Designing a minibinder against the TRM112-like protein

A leucine on a short helix near the target's N-terminus sits at the centre of this binding site, with a hydrophobic loop to one side and a cluster of arginines to the other. The target is the multifunctional methyltransferase subunit TRM112-like protein of Neognathae birds, and the binder has 67 residues. All structures and binding outcomes here come from computation, and none has been measured.

Target sequence: MKLLTHNLLCSNVRGLRPGGGFPLRIQASDVCVRPVPFNAAFVARLVPRLRWAALLEAAESLGHPSELPPEPAPDYEGDETFLRRVHHVLLEVEVLEGFLQCPDSGRQFPISRGIPNMLLSEEEA

Starting binder: QSVEERVRRYLREYYEKYLKKDGKLGARERRYLAWKYVDEIVIKWFEEDDDDDVEDFRRFLNSLINQ

In silico complex, binder last:
Amino acid sequence: MKLLTHNLLCSNVRGLRPGGGFPLRIQASDVCVRPVPFNAAFVARLVPRLRWAALLEAAESLGHPSELPPEPAPDYEGDETFLRRVHHVLLEVEVLEGFLQCPDSGRQFPISRGIPNMLLSEEEA
Amino acid sequence: QSVEERVRRYLREYYEKYLKKDGKLGARERRYLAWKYVDEIVIKWFEEDDDDDVEDFRRFLNSLINQ
Repeated sequence: MKLLTHNLLCSNVRGLRPGGGFPLRIQASDVCVRPVPFNAAFVARLVPRLRWAALLEAAESLGHPSELPPEPAPDYEGDETFLRRVHHVLLEVEVLEGFLQCPDSGRQFPISRGIPNMLLSEEEA
Repeated sequence: QSVEERVRRYLREYYEKYLKKDGKLGARERRYLAWKYVDEIVIKWFEEDDDDDVEDFRRFLNSLINQ
């Protein structure tokens, strides 16, 4: 699971308020880095669409603290070093094994072979 | 093309590429493929995105859990 995907995922456990179940807490047991071709224009387009605080928390939990600033700078699009760091964290760091945990319900969703299983039973949905 | 139509097209492409060539893609198979290829679906959606409807995509992606 890439952190770009993590930035979009939430828990849909029944009874959560709108916007609840986000961000999911990552409990990783296996993490890898896989090279992805860098595209500066693509990464620059992603930055304003991210839940930035959630990305920082996820990166810290995976042993990548301080790779990213607290907020993108106003002129971030011209900062190739920043864009390459965002690219690395979003697209090259992968969680292969572990759990995603709902911050509100504590419900855990397994990650196996890089695939999150977010499926809920009918009773839980 | 709506978010749902785009994501269903991506799922069909991965289904044809990796599993089967027929057009019979049930709800269970769609959920399985959505999670199996979620990283690729997300990347492809952002590559094709021409406006700021990320919240619609987020809602649709997360609704696939409850189908």

That central leucine is target Leu8. Binder helix 2 meets it with Val42 and Phe46, and helix 3 with Phe57, Arg58 and Leu61. The loop between these helices faces the arginines. Mutations always refer to the binder, and each variant is compared with its parent, the best design so far.

As far as predicted binding goes, p.Ile43Val/p.Phe46Val/p.Asp49Glu is detrimental. Binder Phe46 reaches target Leu4, Leu8, Phe42, Leu46 and Arg49, whereas valine keeps only Phe42 and Leu46. Binder Val43 leaves target Lys2 and Leu91 for Phe42, and Glu49 moves its salt bridge from target Arg49 to Arg45. Lost hydrophobic packing is a plausible cause, though no mutation is isolated.

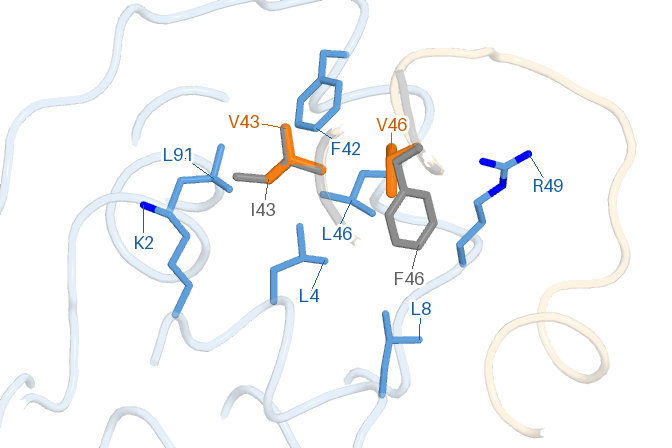
Close-up of p.Phe46Val and p.Ile43Val near target Leu4, Leu8 and Phe42, with old side chains gray, new ones orange and target residues blue. Dashes in these pictures mark polar contacts in a single prediction; the description keeps to bonds found in a majority of the models.

The modelled affinity of p.Trp35Val/p.Asp39Ser/p.Ile65Glu is far lower than the parent's. Binder Asp39 hydrogen-bonds to target Thr5 and the Lys2 backbone, and the shorter serine makes neither bond. Binder Val35 and Glu65 both lose target Met118, a nonpolar neighbour ill suited to a carboxylate. The whole binder shifts, so the blame is hard to divide.

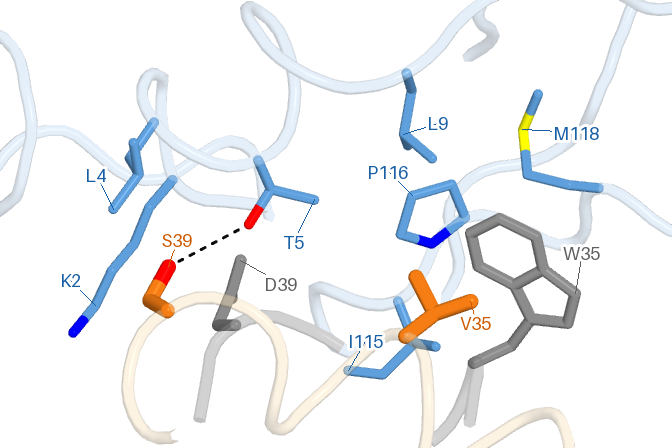
Close-up of p.Asp39Ser and p.Trp35Val with target Lys2, Thr5, Pro116 and Met118.

With p.Val54Tyr, predicted target engagement is comparable to the parent's. Valine rests against target Arg49, while tyrosine reaches Leu8 and hydrogen-bonds to the Arg49 backbone. There appears to be room for a ring here, but no clear reward.

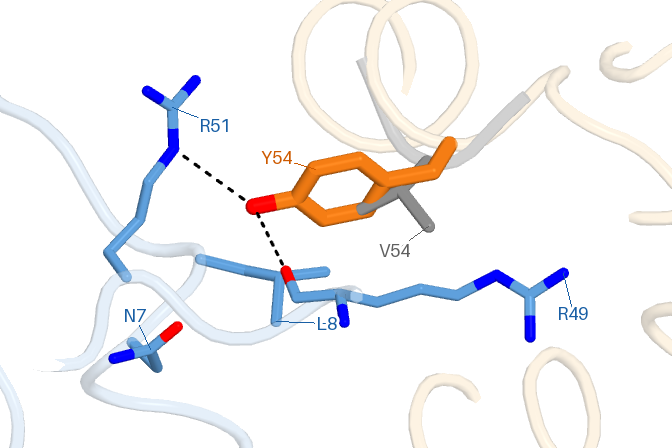
Close-up of p.Val54Tyr with target Leu8 and Arg49.

For computed binding, p.Arg58Lys is neutral. Lysine still lies against target Leu8 and keeps a positive charge near target Arg51. The hydrogen bond to the target Asn7 backbone goes, as does binder Glu55's salt bridge with Arg51, suggesting that neither is essential.

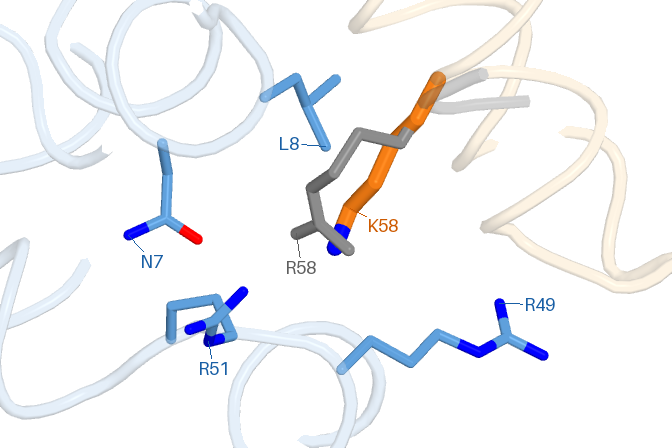
Close-up of p.Arg58Lys with target Asn7, Leu8 and Arg51.

The p.Val42Gln/p.Glu47Asp/p.Glu55Gln variant seems, in the model, to have far lower affinity. It cannot be placed reliably on the target, so its contacts are unknown. In the parent, Val42 nestles among target Leu4, Thr5 and Leu8, Glu47 touches target Phe42, and Glu55 pairs with target Arg51. A polar amide in the valine's largely hydrophobic niche is a reasonable suspect.

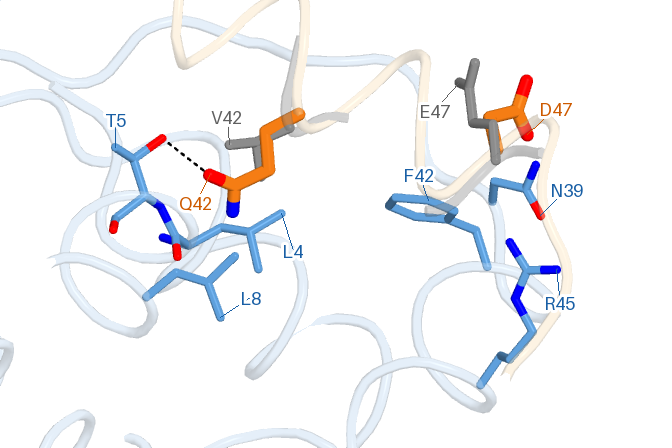
Close-up of p.Val42Gln and p.Glu47Asp with target Leu4, Thr5, Leu8 and Phe42.

The p.Asp49Trp/p.Arg58Gln/p.Ile65Phe variant shows greatly reduced engagement in the prediction. Binder Trp49 trades the salt bridge with target Arg49 for a backbone hydrogen bond. Gln58 bonds to the target's backbone at Leu8 instead of Asn7, and Phe65 leaves target Met118 for Leu120. Binder Leu61 and Asn62 also lose contacts with Leu8, so helix 3 may sit less snugly.

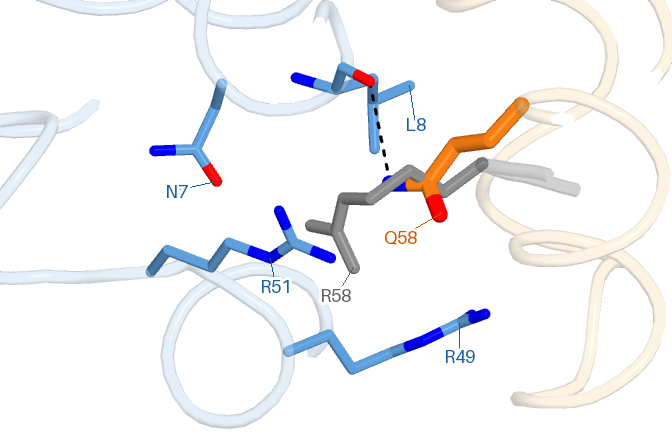
Close-up of p.Arg58Gln with target Asn7, Leu8 and Arg51.

As far as modelled binding goes, p.Asp49Gly makes little difference. Glycine cannot form the salt bridge with target Arg49, but a backbone hydrogen bond takes its place. The loop apparently needs no charge at this position.

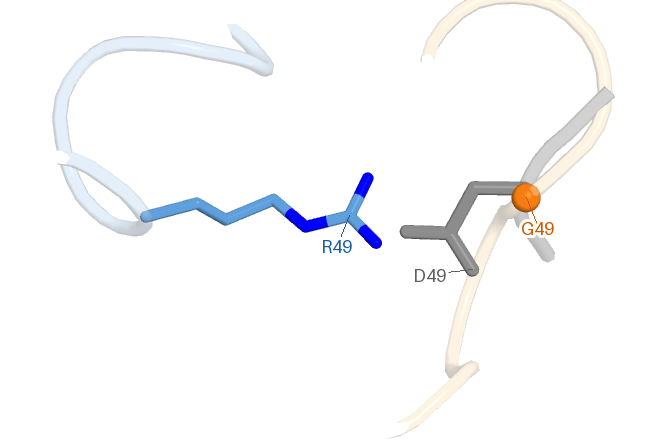
Close-up of p.Asp49Gly with target Arg49.

The predicted affinity of p.Asn66Gln is far higher than the parent's. Asparagine only rests against target Asn12. Glutamine, one methylene longer, hydrogen-bonds to the backbone of target Cys10 and Asn12 and also packs against Met118 and Leu120, while its own backbone bonds to that of Leu120. The extra reach seems to let the amide fasten helix 3 to the target's loops. Binder Asp49 also gains a salt bridge with target Arg45. This variant becomes the parent.

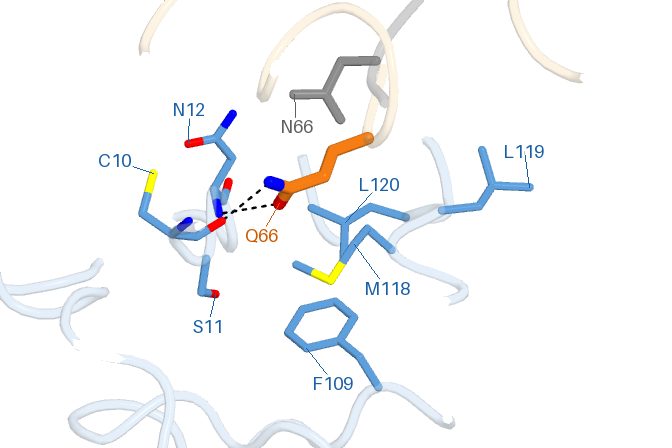
Close-up of p.Asn66Gln with target Cys10, Asn12, Met118 and Leu120, the old binder laid onto the new pose.

Computed engagement is greatly reduced for p.Val42Ala/p.Val54Ala/p.Gln67Trp. Binder Ala42 keeps target Leu4 but loses Thr5 and Leu8, and Ala54 lets go of target Arg49. Trp67, like the glutamine it replaces, only grazes the target, and binder Asp49 loses its salt bridges. The alanines probably leave the interface underfilled, though the tryptophan may contribute too.

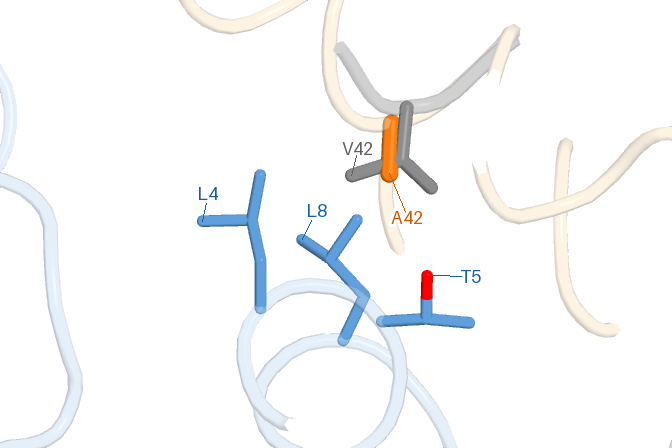
Close-up of p.Val42Ala with target Leu4, Thr5 and Leu8.

For predicted binding, p.Val42Ile/p.Phe46Tyr/p.Arg58Gln is strongly detrimental. Binder Ile42 and Tyr46 keep their predecessors' packing partners, although the backbone bond from position 46 to target Arg45 disappears. Gln58 gives up the target Asn7 backbone and hydrogen-bonds to Arg51. These modest changes do not readily explain so large a loss, though added bulk and a hydroxyl may fit poorly around target Leu8.

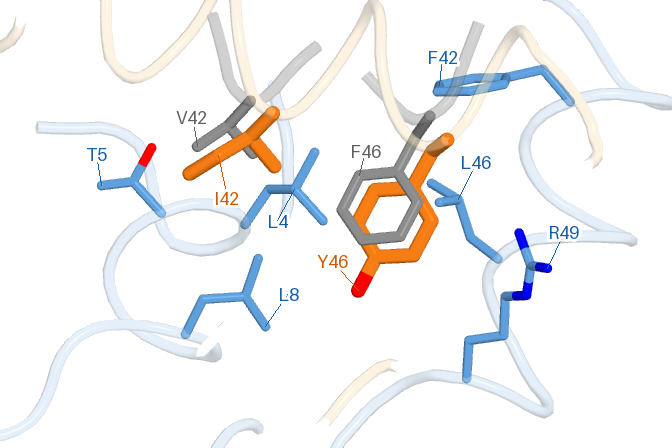
Close-up of p.Phe46Tyr and p.Val42Ile with target Leu4, Leu8, Phe42 and Leu46.

The p.Gln67Asp variant is expected to have lower affinity than the parent. This terminal residue brushes target Leu120 and Ala125 as glutamine, and Asn12 and Ala125 as aspartate. The distant salt bridge between binder Asp49 and target Arg49 is lost, but the contacts offer no clear explanation.

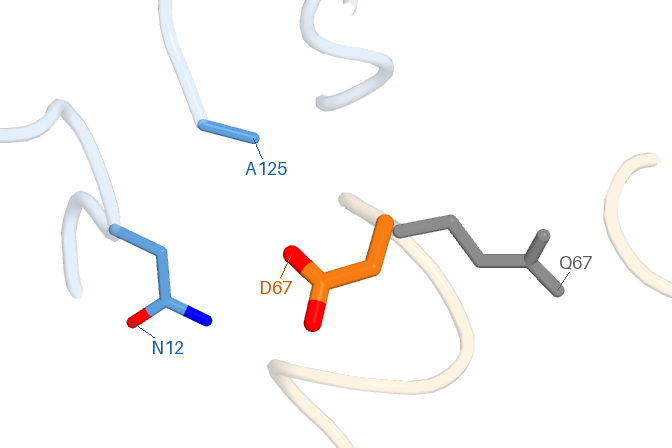
Close-up of p.Gln67Asp with target Asn12 and Ala125.

With p.Arg31Glu/p.Glu55Leu/p.Asn62Ser, modelled engagement falls sharply. Binder Asn62 hydrogen-bonds to the backbone of target Leu8 and Cys10, which serine seems too short to do, and nearby Gln66 loses its own bond to Cys10. Leu55 forfeits the salt bridge with target Arg51, while position 31 makes little contact either way. Disruption of the amide network is the likeliest reading.

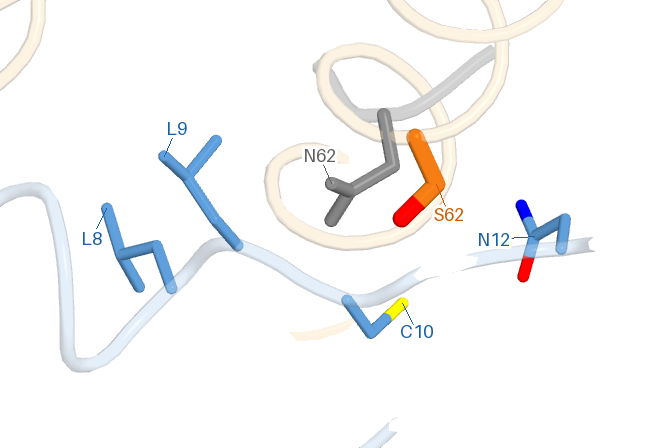
Close-up of p.Asn62Ser with target Leu8, Leu9, Cys10 and Asn12.

As far as computed binding goes, p.Gln67Trp alone is detrimental. The large ring finds no pocket and merely skims target Leu120. Binder Asp49 again loses target Arg49, but since glycine was tolerated at position 49, that is a weak explanation.

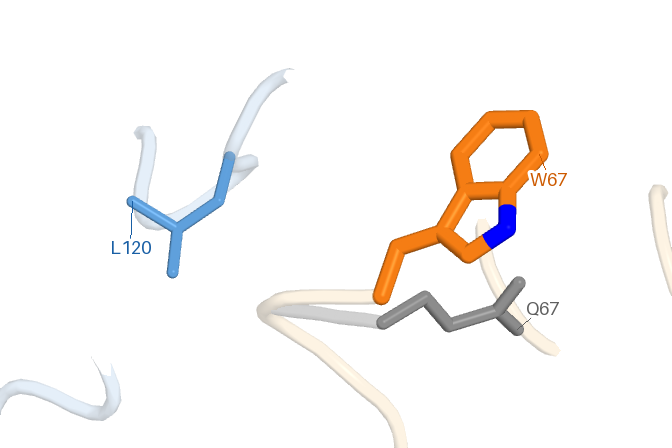
Close-up of p.Gln67Trp with target Leu120.

The predicted affinity of p.Val54Tyr/p.Ile65Met/p.Gln66Ile is far lower. Binder Tyr54 makes the same contacts as when it was tried alone. Met65 takes over much of Gln66's packing and its backbone bond to target Leu120, leaving Ile66 against target Ala125. Neither side chain can replace the amide's hydrogen bonds to target Cys10 and Asn12, which suggests that filling this space is not enough.

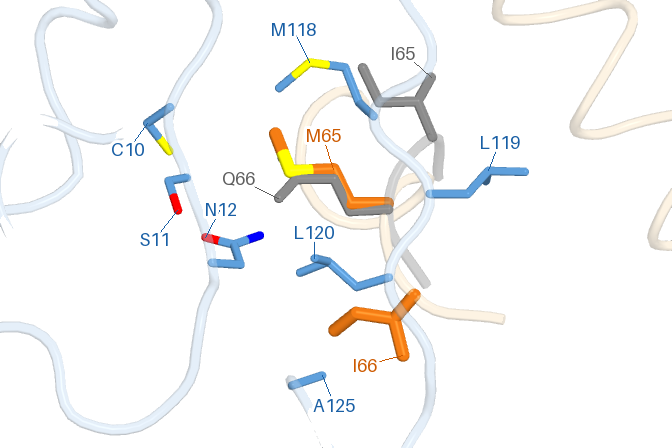
Close-up of p.Gln66Ile and p.Ile65Met with target Cys10, Asn12, Leu120 and Ala125.

For p.Trp35Glu/p.Asp49Asn/p.Ile65Leu, predicted engagement is improved. Binder Trp35 makes only glancing contact in this parent, whereas Glu35 settles against target Ile115. Leu65 keeps the hydrophobic contact with target Met118. Asn49 exchanges its salt bridges for a backbone bond to target Arg49, while binder Asp50 picks up target Arg45 and binder Arg31 gains target Leu119. No single mutation can be credited, and all three pass into the new parent.

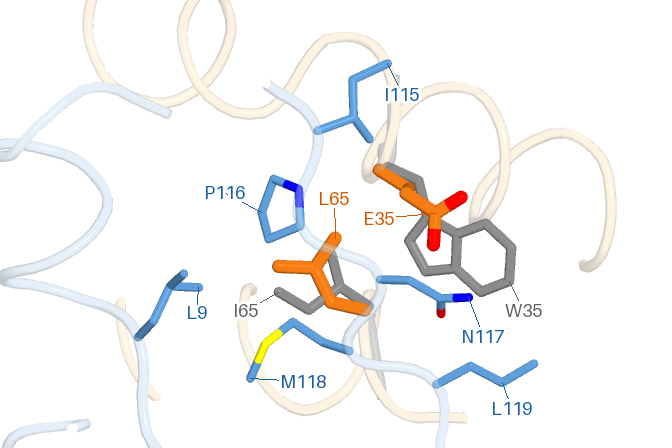
Close-up of p.Trp35Glu and p.Ile65Leu with target Ile115, Met118 and Leu119.

For modelled binding, p.Glu35Gln is neutral. Glutamine keeps the contact with target Ile115 and adds Asn117, so the negative charge appears unimportant here. The parent is retained.

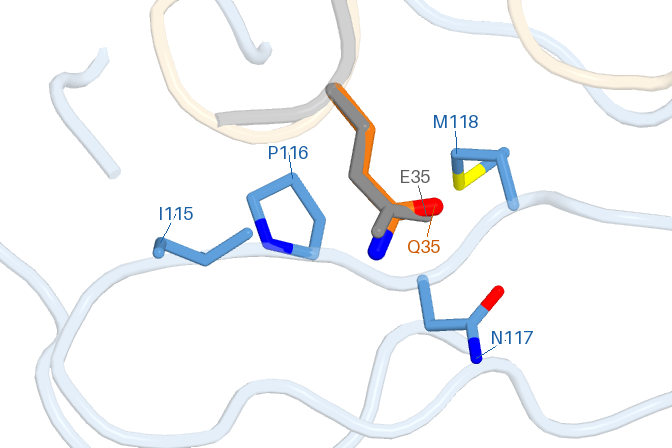
Close-up of p.Glu35Gln with target Ile115 and Asn117.

The best design overall is therefore p.Trp35Glu/p.Asp49Asn/p.Ile65Leu/p.Asn66Gln. It has a confidently modelled interface and is predicted to bind far better than the starting design.

Final binder: QSVEERVRRYLREYYEKYLKKDGKLGARERRYLAEKYVDEIVIKWFEENDDDDVEDFRRFLNSLLQQ

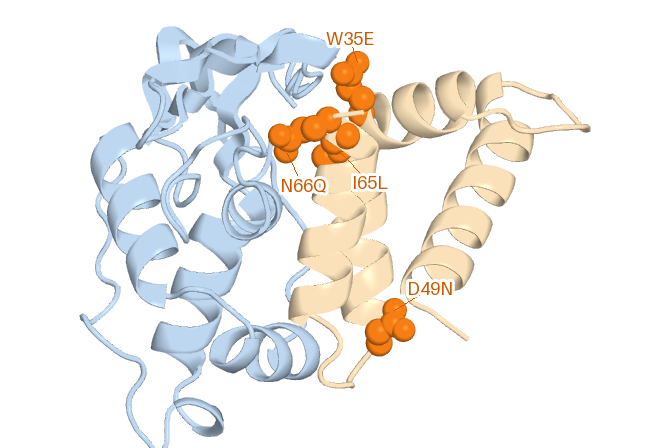
The whole final complex, with the target pale blue, the binder pale orange and the side chains that differ from the start as orange spheres.

The predictions favor a closely fitted hydrophobic core around target Leu4 and Leu8, built from binder Val42, Ile43, Phe46, Phe57 and Leu61. Every variant altering Val42 or Phe46 fares worse, though always alongside other mutations. Beside this core, the predictions favor polar groups that reach the target's backbone. The clearest case is Gln66, at target Cys10 and Asn12, with Asn62 and Asp39 playing similar roles.

They also favor a branched aliphatic residue at binder position 65 against target Met118, arginine or lysine at 58, and glutamine over aspartate or tryptophan at 67. Position 35 accepts glutamate or glutamine, 54 accepts valine or tyrosine, and 49 needs no charge, with Asp50 pairing with the target's arginines in the final design. The changes to avoid, on this computed evidence, are resizing the core side chains or making them polar, and shortening or removing the groups that hydrogen-bond from positions 39, 62 and 66.